Mutating a minibinder against a Chloroflexota transcriptional repressor

The target, a transcriptional repressor from Chloroflexota or possibly one domain of it: MSGHGAIMESLREVGYRLTPQRMLIVSIIHGAEEHMSAEAIHEQVVKQYPYVDISTVYRTLQILKKLRLASETDLGGGRVVYELTQEVRHHHLVCRQCGHTFPMDDELMEPLRARLLEKHGFQADMEHFAIFGVCQRCAAKKS

The starting binder, a helical protein of 63 residues: MSIEEKKRELEQFARALANIGKSISEIRFIAMIYALFVYPEEYEELARFLERVLAEIEREMAQ

The predicted pose of the binder on its target:
């Protein structure tokens, strides 16, 4: 949820005209537990706005990528998927091989936040935190 | 666009957010920020209208 405000402000600052269709695209990818292809996003969008063509989805994703609010991952075979960056989502586990983003319970990060405050006097902003690694699917491919 | 057209646009957007599974609090946040950024001069009237729409959506979700 906190990421929508940051995305909207970033898009507005660069002069990108906000429309309900474009914000729905952002909201679809924001709510996804996995990456989404442009085609999968478009499929959901047209259920609500039947006249949106896939070029609108691509243009929205490319602007988000240019602003570093979304990342693009090529899975091979012409399959390209997108996810929001950790800067616009809550705590996530991010696979550095396929770019999958997985939700992470804030409670897992609370001991770290407390220790940073105790040891360094640092008030960590945990809403912008991600841990990078290798997901189960990618790890299985290597084994 | 007239205020009535803006209200129809905002209601369609709020209902689209509900249909993709957003909660009432998520819909309020997203749609209110949209209204504020896009229609700042009409924001107060649109926000009051949106609260009525959210109440309708919430009743529909409870059924």
């Amino acid at each position: 949820m906190s990421g929508h405000g940051a995305i909207m402000e970033s898009l507005r600052e660069v002069g990108y005209r906000l429309t309900p269709q474009r914000m729905l695209i952002v909201s679809i990818i924001h709510g996804a537990e996995e990456h989404m292809s442009a085609e999968a996003i478009h499929e959901q969008v047209v259920k609500q706005y039947p006249y949106v063509d896939i070029s609108t989805v691509y243009r929205t994703l490319q602007i988000l990528k240019k602003l570093r609010l979304a990342s693009e991952t090529d899975l091979g075979g012409g399959r390209v998927v997108y996810e929001l960056t950790q800067e616009v989502r809550h705590h996530h586990l991010v696979c550095r091989q396929c770019g999958h983003t997985f939700p992470m319970d804030d409670e897992l990060m609370e001991p770290l936040r407390a220790r940073l405050l105790e040891k360094h006097g640092f008030q960590a902003d945990m809403e912008h935190f991600a841990i990078f690694g290798v997901c189960q699917r990618c790890a299985a491919k290597k084994s | 666009m007239s205020i009535e057209e803006k209200k129809r646009e905002l209601e369609q957007f709020a209902r689209a957010l509900a249909n993709i599974g957003k909660s009432i609090s998520e819909i309020r946040f997203i749609a209110m920020i949209y209204a504020l950024f896009v229609y700042p001069e009409e924001y107060e009237e649109l926000a009051r209208f949106l609260e009525r729409v959210l109440a309708e959506i919430e009743r529909e979700m409870a059924q």

The site lay mainly on the target's N-terminal helices. Target Met8, Leu18, Pro20, Met23, Leu24 and Ile28 offered a nonpolar surface, bordered by His4, Arg12, Ser27, Gln48 and Tyr49. The binder's first helix covered the part around target Leu24, and its second helix ran from target Met1 to Leu18. All structures and binding effects described here were computed, and none was measured.

Each step mutated the running best, initially the starting binder, and was compared with it. Mutations always refer to the binder.

Step 1 combined Leu17Asp and Ile20Ala in the first helix. Leu17 had grazed target Leu24 and Ser27, while Ile20 rested on both and on Ile28. Predicted binding was greatly reduced, and the variant could not be placed reliably. Shrinking one hydrophobic side chain and putting a charge in place of another probably left this patch poorly covered.

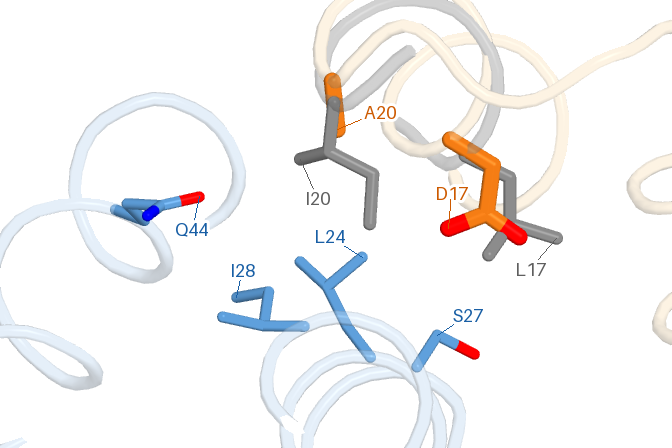
Ile20Ala and Leu17Asp overlaid on the earlier pose near target Leu24, Ser27 and Ile28, with old side chains gray, new ones orange and target residues blue. Dashes in these pictures mark polar contacts in a single prediction; the text counts only contacts that most of the models share.

Step 2 made Phe13Asn and Lys22Asp. Phe13, in the first helix, had lain against target Pro20, Met23 and Leu24, and the loop residue Lys22 hydrogen-bonded to the backbone of target Ser27. Predicted binding was sharply reduced, with no dependable pose. Asparagine lacks the ring's nonpolar surface and aspartate lacks lysine's hydrogen-bond donor, so either could have been responsible.

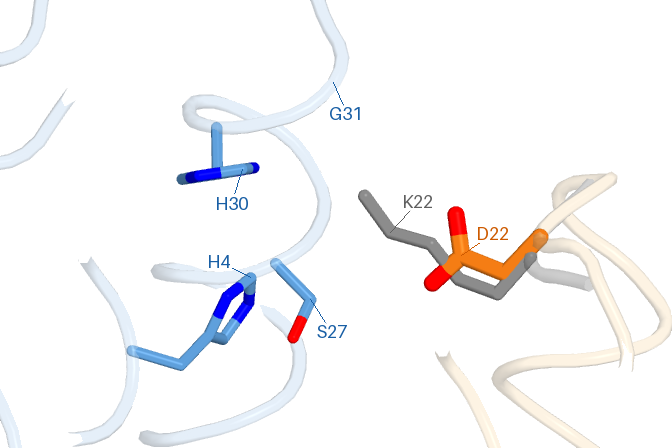
Lys22Asp overlaid on the earlier pose near target His4, Ser27 and His30.

Step 3 moved to the second helix with Glu26Gly and Ile30Leu, whose original residues touched target Met1 and His4, respectively. The pair strongly reduced predicted binding and left the pose uncertain. Glycine tends to destabilize helices, and leucine branches farther from the backbone than isoleucine, which may have altered the fit.

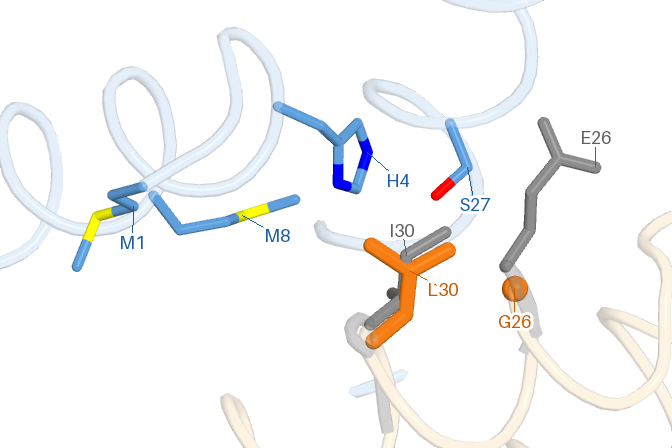
Ile30Leu and Glu26Gly near target Met1, His4 and Met8.

In step 4, Ser25Trp replaced a second-helix residue that brushed target Met1, and Ile30Arg changed the contact with target His4. Predicted binding was much reduced, and no trustworthy complex emerged. Both replacements were considerably larger, so crowding was a plausible cause.

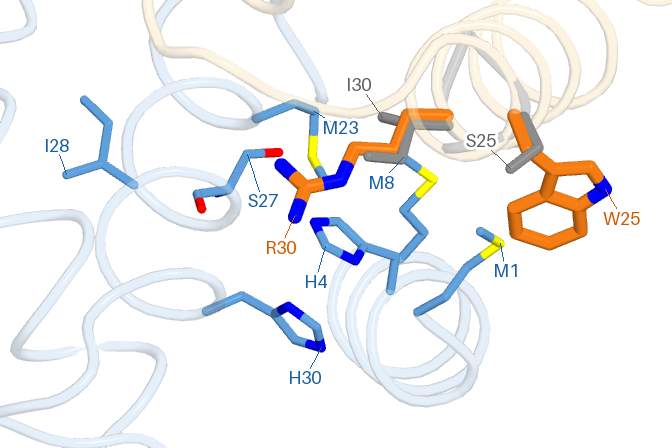
Ser25Trp and Ile30Arg overlaid on the earlier pose near target Met1, His4 and Ser27.

Step 5 paired Glu9Ala with Phe37Glu. Binder Glu9, in the first helix, had touched target Pro20, while Phe37, in the second, lay among target Met8, Glu9, Arg12 and Leu18. A large reduction in predicted binding followed, without a reliable pose. Glutamate might have paired with the target's arginine, but it probably could not replace the ring against methionine and leucine.

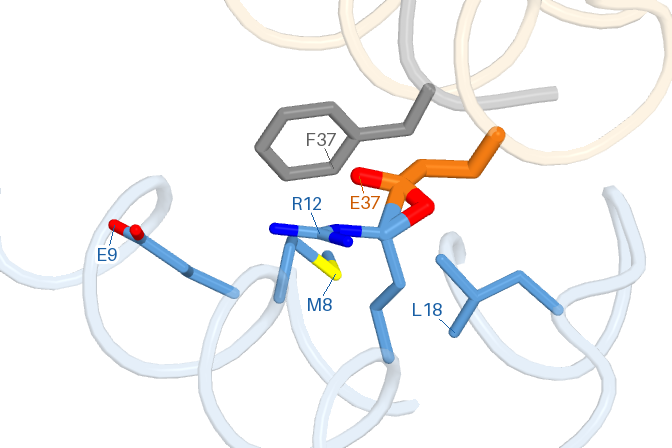
Phe37Glu near target Met8, Glu9, Arg12 and Leu18.

Step 6 tried Ser25Ala and Ile30Met, at the positions facing target Met1 and His4. Predicted binding was reduced, and the placement was doubtful. Methionine preserved the nonpolar character, so isoleucine's shape may have mattered, although the serine change could also have contributed.

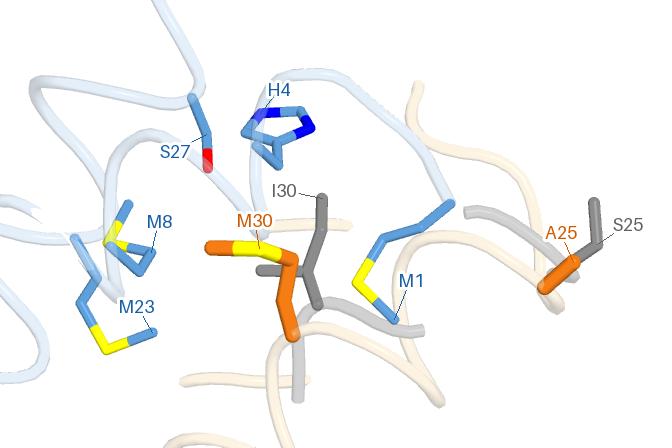
Ile30Met and Ser25Ala near target Met1, His4 and Met8.

Step 7 introduced Leu17Asn, at the light contact with target Leu24 and Ser27, and Ile30Val, beside target His4. Predicted binding was heavily reduced, with no convincing arrangement of the chains. Both mutations removed nonpolar surface, which may have loosened the interface or the binder's own core.

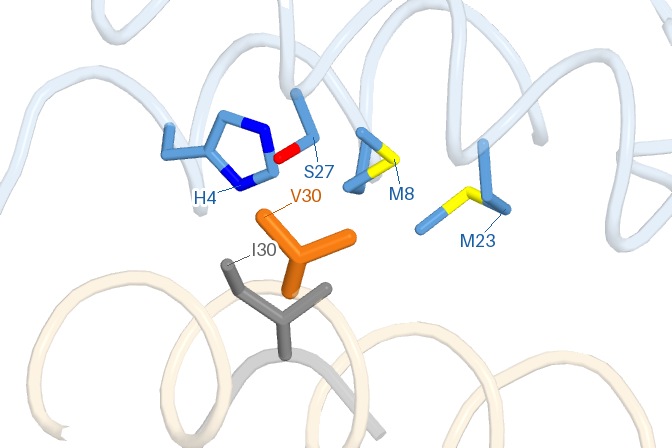
Ile30Val near target His4, Met8, Met23 and Ser27.

Step 8 joined Ile30Val to Glu9Asp, shortening the side chains that met target His4 and Pro20, respectively. This greatly reduced predicted binding and gave no secure pose. Each lost just one carbon, so reach may have mattered, as may aspartate's weaker preference for helices.

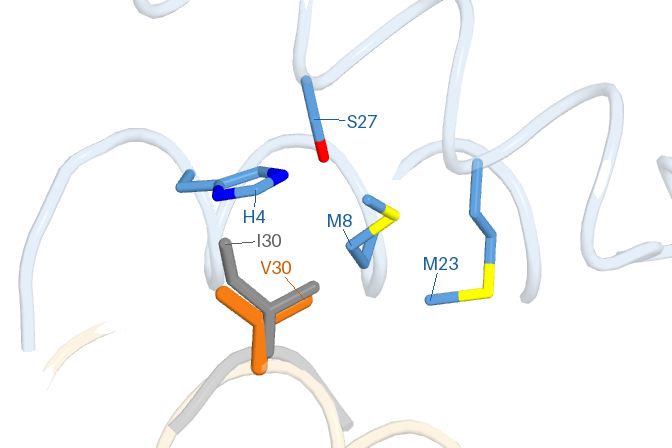
Ile30Val beside target His4 and Met8.

Step 9 combined Phe13Tyr, on the ring against target Pro20, Met23 and Leu24, with Ile30Lys, next to target His4. Predicted binding was sharply reduced, and the binder's position was unresolved. A hydroxyl and a charge would each be costly to bury without a polar partner.

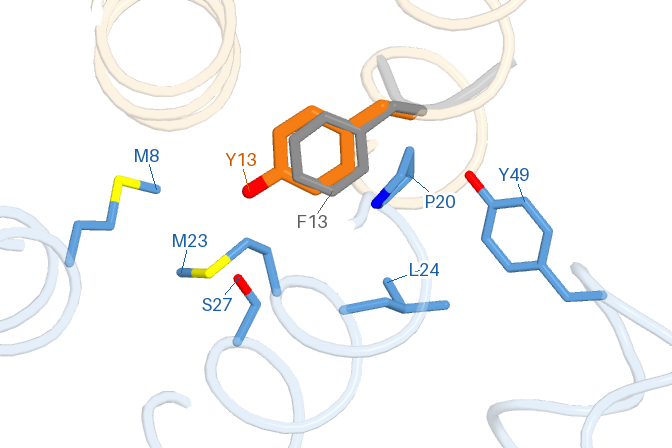
Phe13Tyr overlaid on the earlier pose near target Pro20, Met23 and Leu24.

Step 10 made Asn19Phe and Ile30Arg. Asn19, in the first helix, had hydrogen-bonded to target Gln48, and Ile30 touched target His4. Again predicted binding was greatly reduced, with no credible pose. Phenylalanine could not supply that hydrogen bond, and arginine may have fitted poorly in isoleucine's space.

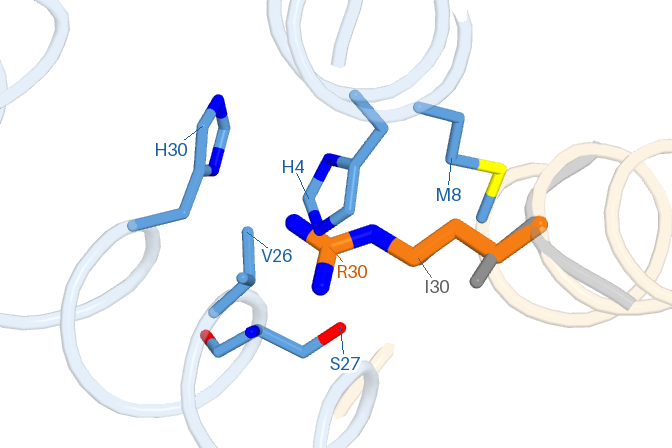
Ile30Arg overlaid on the earlier pose near target His4, Met8 and Ser27.

Step 11 changed the first helix with Glu9Ser and Ala16Asn. Binder Glu9 had met target Pro20, and Ala16 sat against target Leu24 and Gln48. The variant had far lower predicted binding and an uncertain pose. Alanine's close approach suggested little room for asparagine, and both replacements favor helices less than the originals.

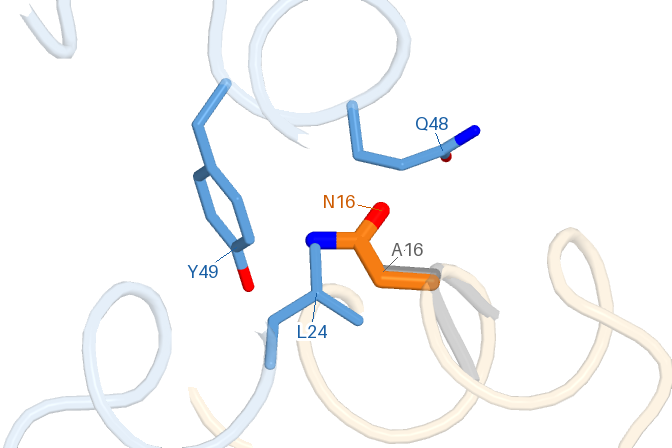
Ala16Asn overlaid on the earlier pose near target Leu24, Gln48 and Tyr49.

Step 12 altered the second helix with Ile30Thr and Val38Ile, where the old residues contacted target His4 and Leu18, respectively. Predicted binding was strongly reduced, and no pose could be trusted. Threonine kept the branching but was smaller and more polar, while the extra carbon at position 38 may have caused crowding.

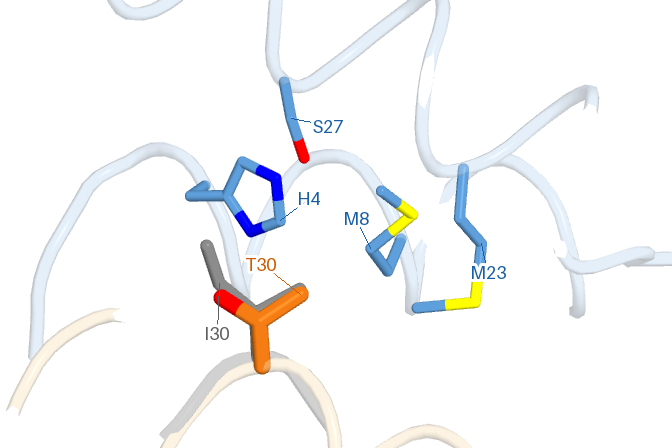
Ile30Thr near target His4, Met8, Met23 and Ser27.

Step 13 tested Leu17Phe and Glu26Ala. Leu17 had only skimmed target Leu24 and Ser27, and Glu26 leaned on target Met1. Predicted binding was much reduced, without a clear placement. Such modest contacts did not explain the result, though Leu17 may have helped the binder's helices fit together.

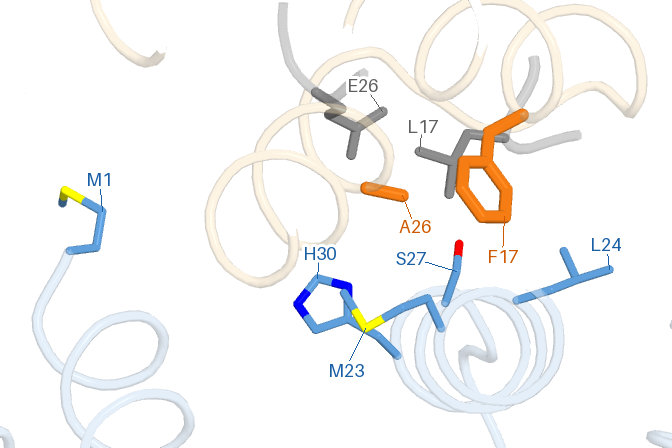
Leu17Phe and Glu26Ala near target Met1, Leu24 and Ser27.

Step 14 brought together Ile20Leu, against target Leu24, Ser27 and Ile28, and Ser25Lys, at the fringe by target Met1. The mutations reduced predicted binding and left the pose in doubt. Leucine has isoleucine's size, so either its different shape or the added lysine could have interfered.

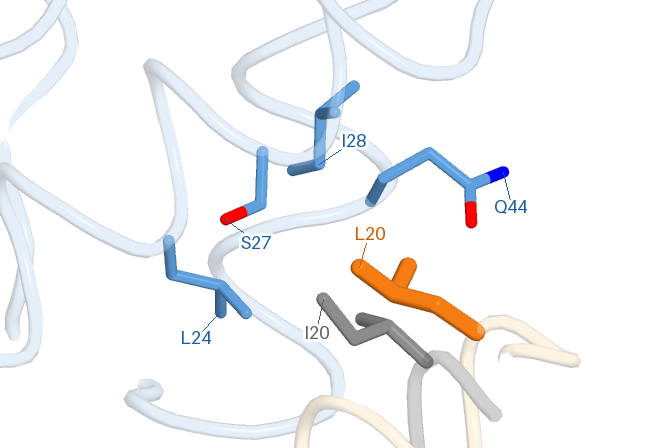
Ile20Leu near target Leu24, Ser27 and Ile28.

Step 15 made Gln12His and Ile33Leu. Gln12, in the first helix, had hydrogen-bonded to the backbone of target Gln48 and touched Tyr49, while Ile33, in the second, rested on target Met8. Predicted binding was greatly improved, and this variant became the running best. Histidine kept both of glutamine's interactions, and leucine still met target Met8, so the contacts did not explain the gain. Leucine's stronger helix preference or a closer fit may have helped, but neither mutation was tested alone.

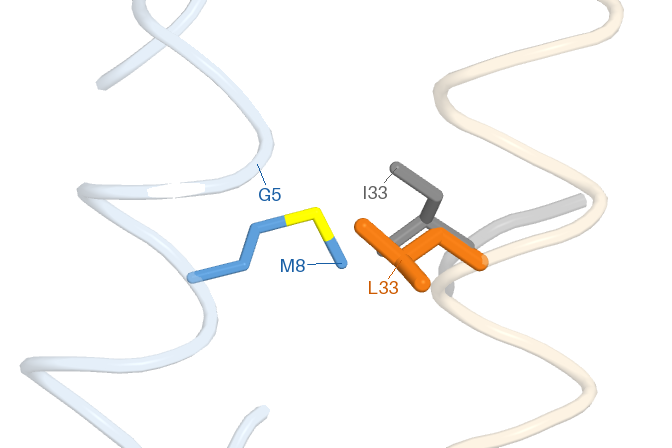
Ile33Leu near target Gly5 and Met8.

Step 16 added Ile30Leu and Phe37Ser to this new background. Ile30 had touched target His4, and Phe37 lay against target Met8, Arg12 and Leu18. Predicted binding was greatly reduced. Leu30 reached target His4 and Met8, and binder Tyr34 gained target Met23. Ser37 hydrogen-bonded to target Arg12 but gave up the ring's packing, and binder Val38 lost target Leu18. As with glutamate in step 5, a polar group seemed a poor substitute for a broad nonpolar face, although Leu30 may have shared the blame.

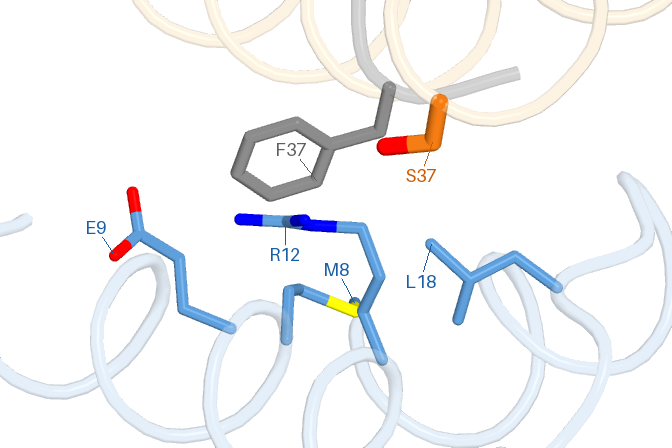
Phe37Ser near target Met8, Glu9, Arg12 and Leu18.

Step 17 paired Ile30Leu, beside target His4, with Glu56Arg, at a third-helix position with no steady target contact. Predicted binding was sharply reduced. Leu30 still touched target His4, and Arg56 made no lasting contact. Binder Tyr34 gained target Met23, but it and Val38 lost target Leu18, and Phe37 lost target Met8. The second helix had apparently shifted, perhaps because of leucine's shape.

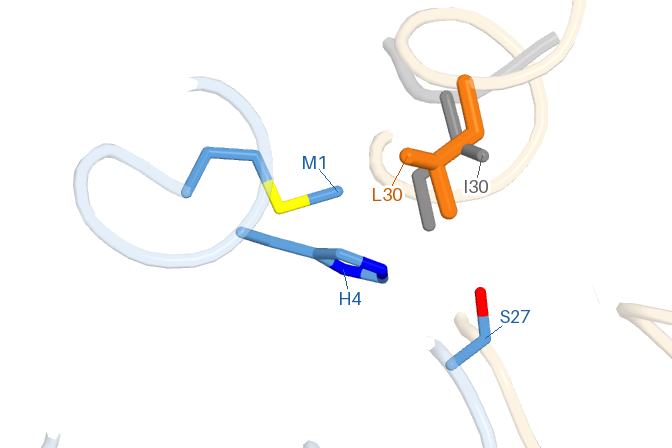
Ile30Leu near target Met1, His4 and Ser27.

Step 18 combined Ile30Leu, again at the target His4 contact, with Ala31Val, whose alanine had no consistent partner on the target. The result was a large reduction in predicted binding. Leu30 kept its contact and Val31 formed none, while binder Val38 once more lost target Leu18. That loss recurred in steps 16 to 18 with different accompanying mutations, which pointed to Leu30 as the likely cause without isolating it.

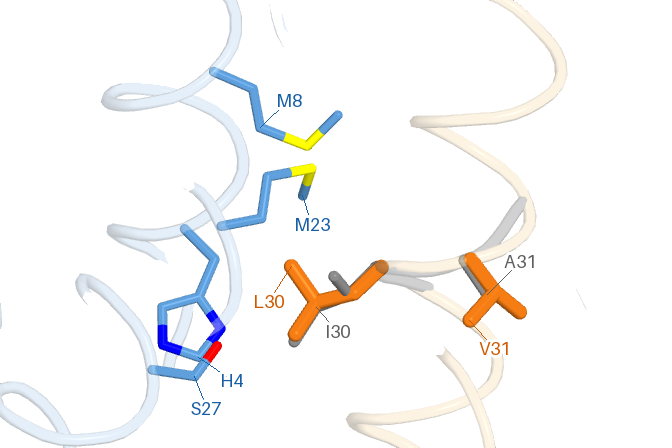
Ile30Leu and Ala31Val near target His4, Met8 and Met23, with the old binder overlaid on the new pose.

Step 19 made the reversion His12Gln together with Phe29Glu. His12 had hydrogen-bonded to the backbone of target Gln48 and touched Tyr49, while Phe29, in the second helix, lay against target Met1 and Gly5. Predicted binding was greatly improved, making this the running best. Gln12 retained target Tyr49 but lacked the hydrogen bond, and Glu29 formed one to target Ser2. A carboxylate may have suited the polar surroundings of the target's N-terminus better than a ring, though the reversion's share remained unknown.

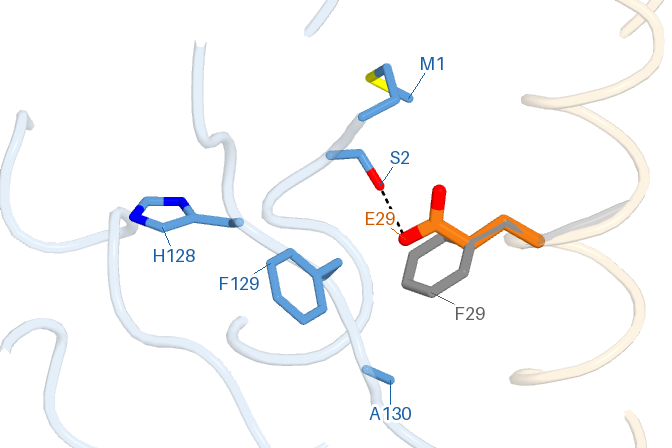
Phe29Glu near target Met1, Ser2 and His128, with the old binder overlaid on the new pose.

The design from step 19 was the best overall: MSIEEKKRELEQFARALANIGKSISEIREIAMLYALFVYPEEYEELARFLERVLAEIEREMAQ

It differed from the start only by Phe29Glu and Ile33Leu, and its predicted binding was greatly improved, with a confidently modelled interface. Leu33 now reached target Val94 and Phe132 as well as Met8, while binder Glu26 no longer touched target Met1.

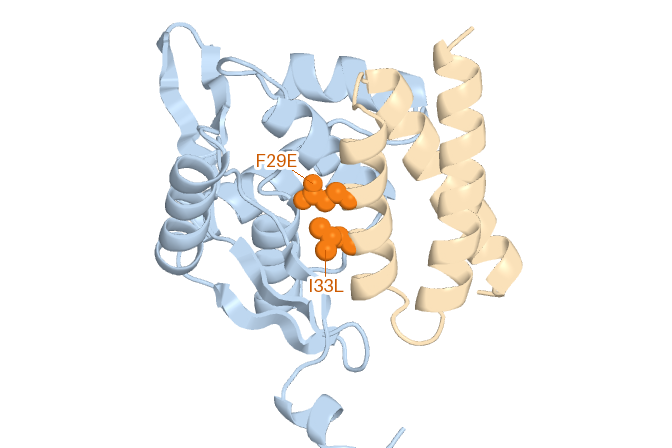
The final complex, with the target pale blue, the binder pale orange and the side chains that differ from the start as orange spheres.

The predictions favored a nonpolar center with carefully preserved shapes. On the binder's first helix, that meant Phe13 against target Pro20, Met23 and Leu24, a small Ala16 against target Leu24, and Ile20 against target Leu24 and Ile28. On the second, it meant Ile30 beside target His4, Leu33 against target Met8 and the strand residues Val94 and Phe132, and Tyr34, Phe37 and Val38 around target Leu18. At the rim they favored hydrogen-bonding side chains: binder Asn19 for target Gln48, Lys22 for the backbone of target Ser27, and Glu29 for target Ser2. Position 12 could hold glutamine or histidine against target Tyr49.

Because every step changed two residues, these preferences were inferences from pairs. The predictions argued against polar replacements at binder positions 13 and 37, against shortening binder Glu9, and against replacing Leu17 despite its light contact. Most consistently, they favored leaving Ile30 alone, since every variant that replaced it, even with leucine or valine, had reduced predicted binding.